Substitutions in a nanobody against an Actinomycetes putative glutaredoxin

Target, putative glutaredoxin.1: MQGTVTMYSTTWCGYCRRLKSQMDREGIAYNEINIEQDPESAAFVEKVNNGNQTVPTVLITPHGGGEDVVMTNPSLMQVRQALAG

Starting nanobody: EVQLVESGGGLVQPGGSLRLSCAASRFNLSDLNTYWVRQAPGKGLEWVSEISSRGGTTKYPDSVKGRFTISRDNAKNTLYLQMNSLRPEDTAVYYCAALALLYETPDNRIFRFYRGQGTLVTVSS

This is the structural model for those sequences.
């Protein structure tokens, strides 16, 4: 189970920290974008969250040829399932 | 499987114009809201236009409003982006995209995010 995980976050986000800890324990690598410092990424997050800057928002690109998935406030299981394709 | 294939990118001088195309297969563009998004080097995704599934509503962020026009030809199942008055900051890989809702609760949403390989637009003198 492999893929690229991009997590849109803020430094103060408790749910983001929890999900990162879970991914770290499972050996799941991720890229993190702090939307407070990237207005274009904040706008993307707003687009998928009905105008709200809801974090964590996760974009997953499976390496096995699966289609990309965007998730808001996902569980670790949802992240793993999306990476599986 | 769903495929989106972008074309029409290239090198253009500031102030110039380009028209991007996106051919869709294995789904009808009229079934989903569709988008153009772009990604400049080292940056996240930025949406730059949206057209509703019925085609009656188009939306643009302030950064491109008045310069970019999204359109759709249902007979050809093709999405277009007309880009005018191009600036160096428009340099990016452009993707056509569609989001399909797979799952929703008040606290959690999952979308399938369809996009192609993208087409590079470089605006430089």

The site centred on a target strand, E67 to T72, which paired backbone to backbone with the nanobody's CDR3. Beside it, binder L45, E46, W47 and E50 met the target helix bearing E40, F44 and K47. Numbering is sequential along each chain, not an antibody scheme. All structures and outcomes were computed, with no experiment behind them. Each trial modified the best design so far, called the template.

Trial 1 combined Y35G in CDR1 with R112G in CDR3. The tyrosine had grazed target K47, and the arginine had rested against target E67. All told, the variant was predicted to bind more weakly. It could not be placed reliably. Glycines may have loosened the fold or the pairing loop.

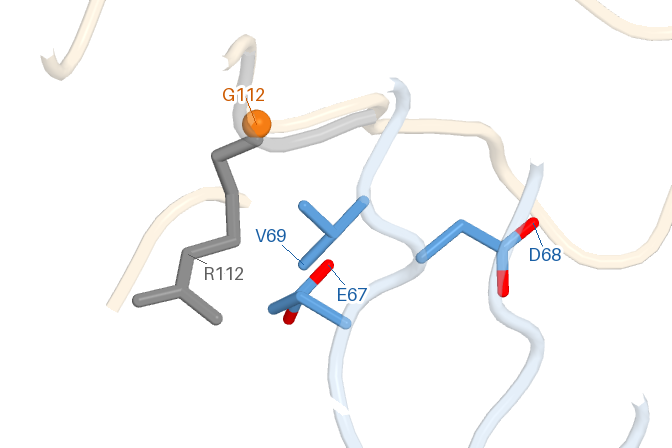
R112G near target E67, D68 and V69, with the old side chain gray, the new residue orange and the target blue. Dashes in these pictures mark polar contacts in a single prediction; only those that persist from model to model count as bonds in the text.

Trial 2 made N28T, N108Q and F113L. N28 had no lasting contact, N108 hydrogen-bonded to target Q78 and the T72 and N73 backbone, and F113 lay on target L59, D68 and V70. The computed verdict was a roughly equivalent binder, and the template stayed. Glutamine preserved those bonds, while leucine kept only the contacts with target D68.

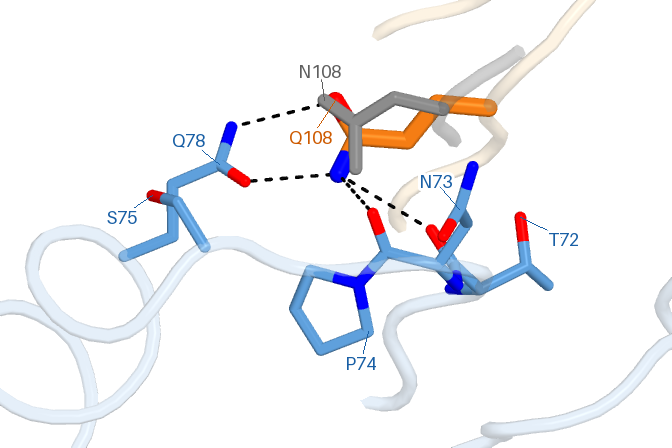
N108Q beside target T72, N73 and Q78.

Trial 3 paired F111V with R112I. F111 had bonded through its backbone to target V70, and R112 had leaned on target E67. Built from the starting design, the variant was modelled as the stronger binder and became the template. Both contacts survived and binder F113 reached target F44, although binder R109 lost two hydrogen bonds. Beta-branched residues favor strands, so the pair may have steadied the pairing.

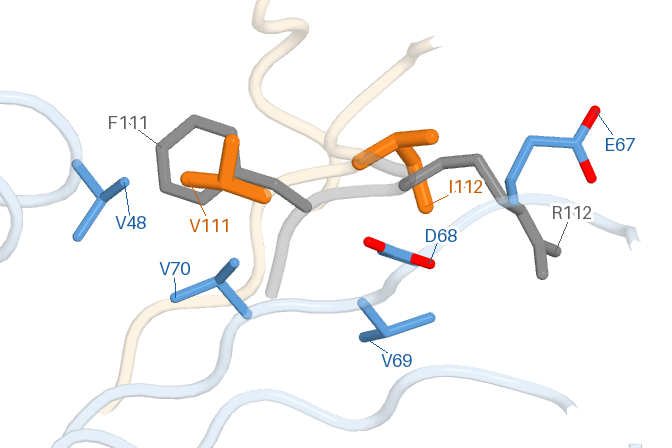
F111V and R112I along target E67 to V70.

Trial 4 introduced N108G, I112L and F113R. The old residues had engaged target T72, N73 and Q78, then E67, then F44 and D68, respectively. Carrying these substitutions, the binder was greatly impaired in predicted binding. No dependable complex emerged. Lost hydrogen bonds or a charge beside target F44 could have contributed.

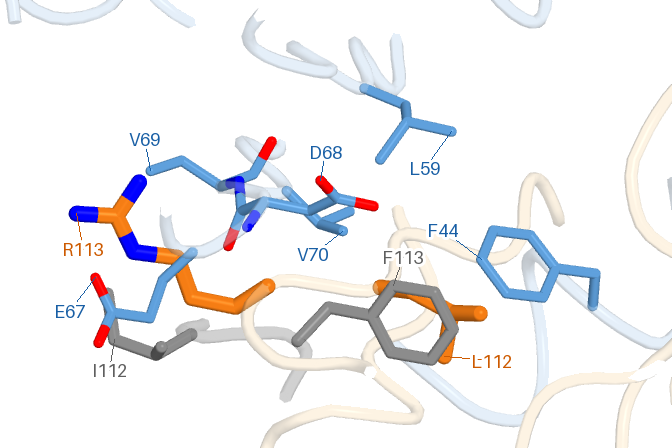
F113R and I112L laid onto the template's pose, near target F44, L59 and E67 to V70.

Trial 5 made F113M alone, replacing the ring that touched target F44 and D68. If tested, it would be expected to come out ahead of the template, and it was carried forward. Methionine kept those contacts and the backbone bond to target D68, while binder Y35 settled against target K47. A flexible hydrophobic chain perhaps fitted this patch better than a rigid ring.

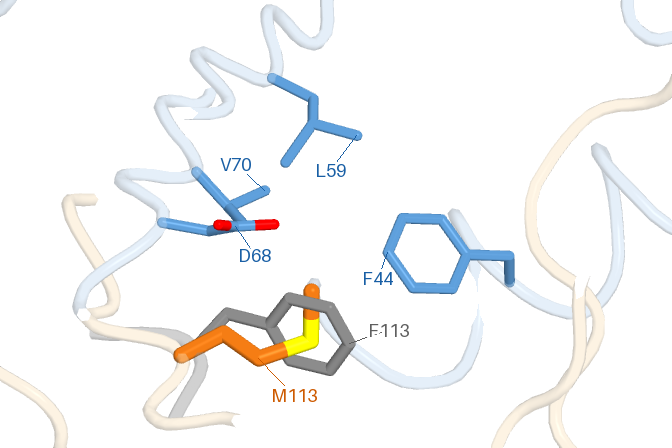
F113M among target F44, L59, D68 and V70.

Trial 6 combined L99Y and R109Y in CDR3. L99 had brushed target K47 and V48, and R109 had bonded to the backbone of target V48 and T72. Overall, the variant was predicted to bind far more weakly. Its placement was uncertain. Either ring might have crowded the site, and tyrosine would poorly mimic arginine's hydrogen bonding.

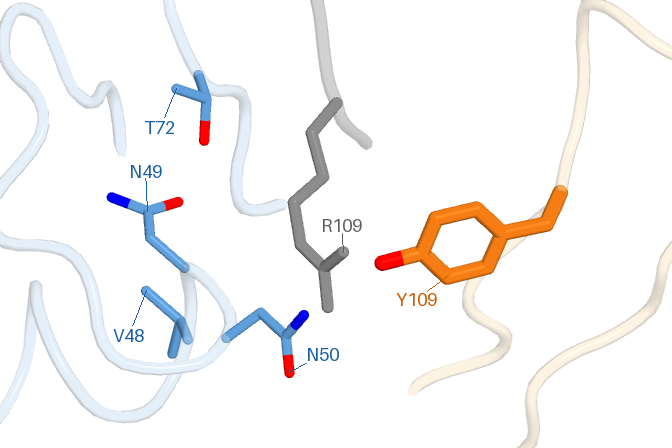
R109Y laid onto the template's pose, near target V48, N49, N50 and T72.

Trial 7 made N108Q and V111F. N108 had bonded to target T72, N73 and Q78, and V111 had paired with target V70. Built from the template, this was the weaker binder in the model. Glutamine kept its bonds, and the ring lay on target V48 and V70, but binder I112 and M113 lost target V69 and F44, respectively. The added bulk may have displaced its neighbors.

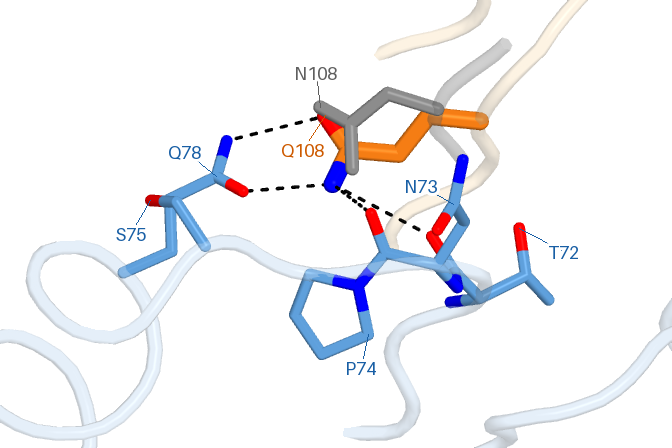
N108Q with target T72 to S75 and Q78.

Trial 8 joined N108Q to I112R and M113A. N108 had held the same three partners, I112 had covered target E67 and V69, and M113 target F44 and D68. With these substitutions, predicted binding was severely impaired. Packing on target V69, F44 and D68 fell away, and binder L45 and E46 lost the helix. Alanine was probably too short for its patch, though it was not tried alone.

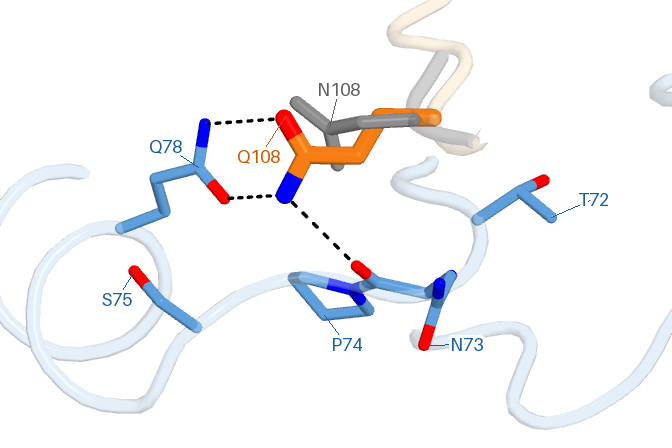
N108Q near target T72, N73 and Q78.

Trial 9 made Y103E in CDR3, where the tyrosine had only skimmed target Q78. In a test, it would be expected to fall far behind the template. The model found no trustworthy arrangement. So slight a contact did not explain this, but the ring may have supported the loop's shape.

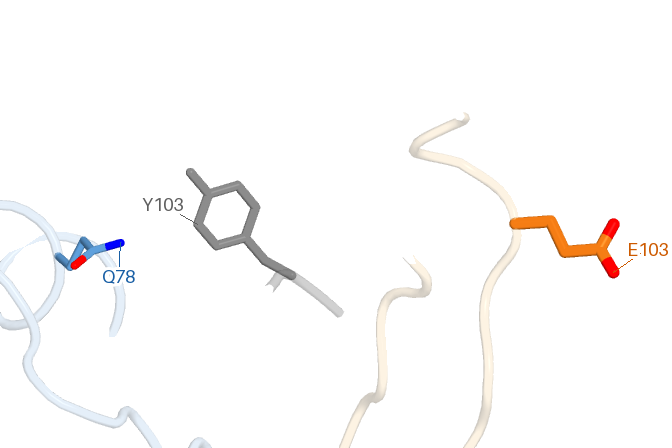
Y103E laid onto the template's pose, near target Q78.

Trial 10 isolated N108Q, at the residue bonded to target T72, N73 and Q78. All told, the variant was predicted to bind about as well, and it was not kept. Glutamine exchanged the bond to target T72 for packing on N73, suggesting that either amide could serve.

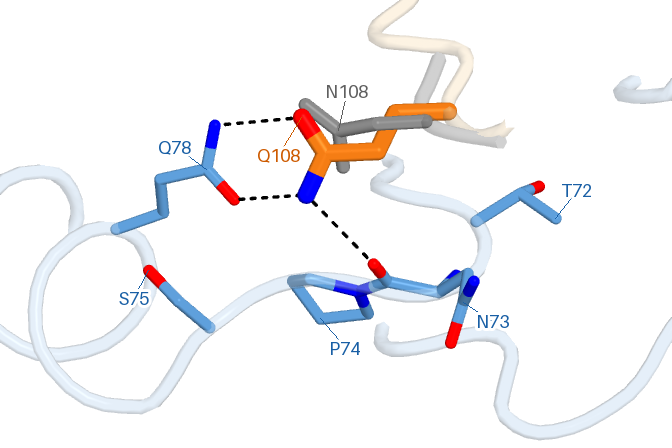
N108Q alongside target T72, N73, P74 and Q78.

Trial 11 combined S30N, T34N and N108Q. The two CDR1 residues had no persistent target contact, while N108 had its three usual partners. The predicted verdict was an improved binder, and all three entered the template. Q108 bonded to target N73 and Q78, and binder R109 regained a backbone bond to target T72. Since N108Q alone had been neutral, the CDR1 changes probably helped indirectly.

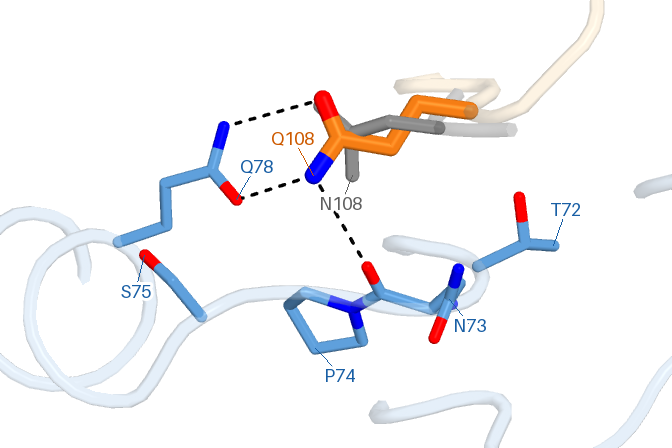
N108Q by target N73, S75 and Q78.

Trial 12 made Y35E, Q108D and R109Q. Y35 had lightly touched target K47, Q108 had bonded to target N73 and Q78, and R109 had engaged target V48, N49 and T72. Made from the new template, the variant was computed to be much the weaker binder. No reliable contacts could be read. Adding two acids and removing a positive charge may have suited this acidic site poorly.

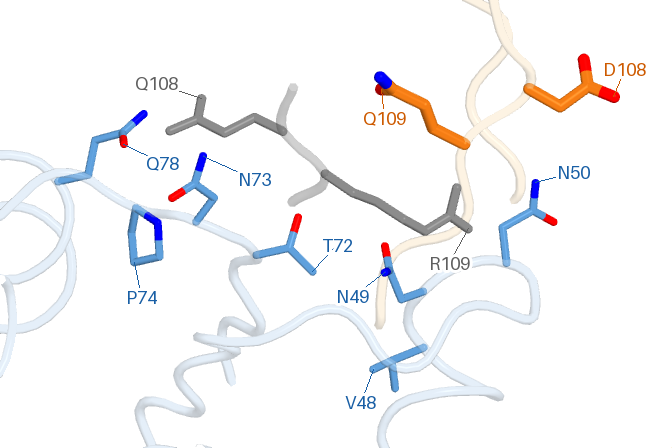
R109Q and Q108D laid onto the template's pose, near target V48, N49, T72, N73 and Q78.

Trial 13 made A100N, at a CDR3 position without a regular target partner. Carrying it, the binder was impaired in modelled binding. Asparagine found no partner either, and binder R109 lost one backbone bond to target T72. The larger polar group may have disturbed the loop from within.

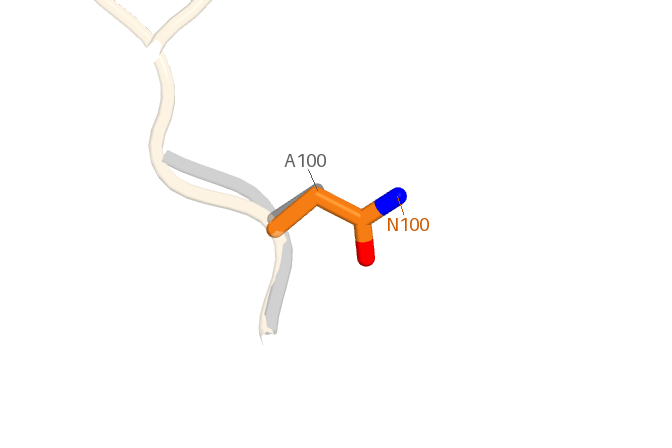
A100N, with no target residue close enough to draw.

Trial 14 made N34T, V111F and I112R. N34 had no stable contact, V111 had paired with target V70, and I112 had covered target E67 and V69. If tested, the variant would be expected to trail the template by far. Arginine formed a salt bridge with target E67 but left V69, and binder M113 again lost target F44. The charge pair apparently could not offset the other changes.

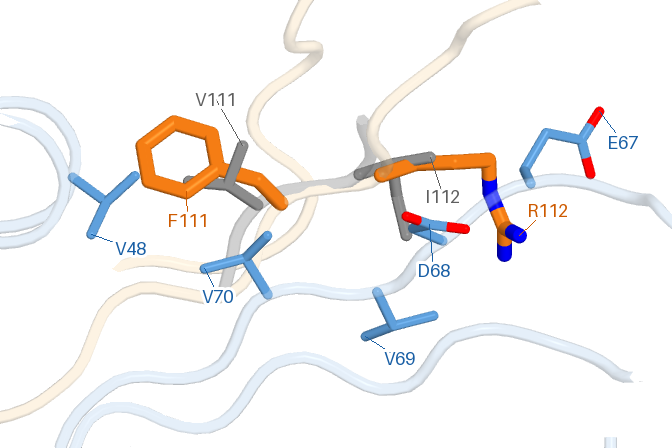
V111F and I112R near target V48 and E67 to V70.

Trial 15 paired I112R with M113L, replacing residues that had rested on target E67 and V69, and on F44 and D68. Altogether, predicted binding was far weaker. The salt bridge to target E67 formed, but the two positions lost V69 and F44. Leucine had been tolerated alongside other changes in trial 2, though against phenylalanine, so its share of the loss was unclear.

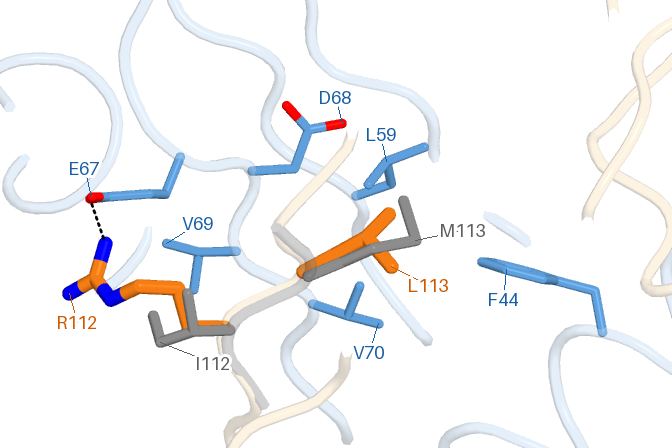
M113L and I112R near target F44, L59 and E67 to V70.

Trial 16 made R109L alone. The arginine had bonded to the backbone of target V48, touched N49 and paired with T72. The modelled verdict was a greatly impaired binder. Leucine kept everything except the bond to target V48, suggesting that arginine's polar tip, and perhaps its charge, mattered.

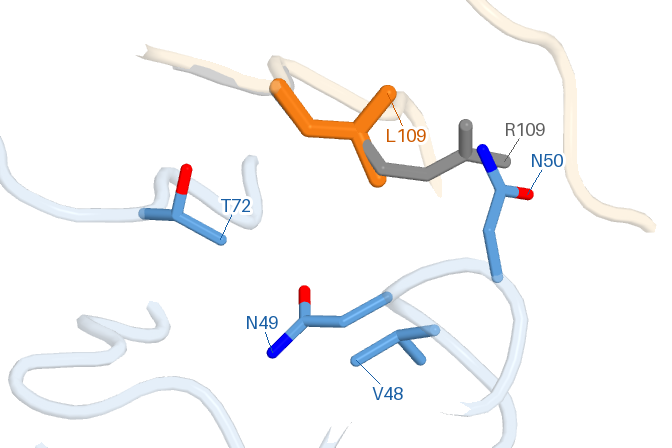
R109L beside target V48, N49, N50 and T72.

The best design came from trial 11 and carried S30N, T34N, N108Q, F111V, R112I and F113M. It was predicted to bind far better than the start, with moderate confidence in its interface.

Its sequence: EVQLVESGGGLVQPGGSLRLSCAASRFNLNDLNNYWVRQAPGKGLEWVSEISSRGGTTKYPDSVKGRFTISRDNAKNTLYLQMNSLRPEDTAVYYCAALALLYETPDQRIVIMYRGQGTLVTVSS

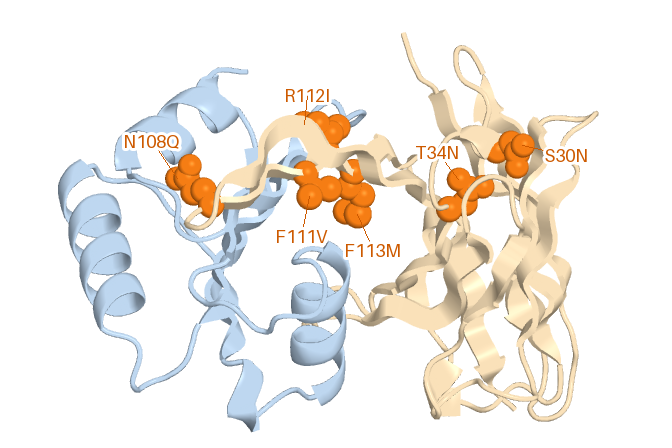
The final complex, with the target pale blue, the binder pale orange and the side chains changed from the start as orange spheres.

The predictions favored a CDR3 that paired with target G66 to T72 through the backbone of binder positions 109, 111, 113 and 115. They preferred an amide at 108 for target N73 and Q78, arginine at 109 for the target V48 backbone, valine and isoleucine together at 111 and 112, and methionine at 113 against target F44. Binder A100 and Y103 were worth keeping despite little direct contact, as was the CDR1 asparagine pair. Binder L45, W47 and E50 held the helix and R115 formed a salt bridge with target D68, though none was varied. Beyond the single substitutions, the combined trials argued less directly against glycines in the pairing loop, added acids, a ring at 111, arginine at 112, and a tiny or charged residue at 113.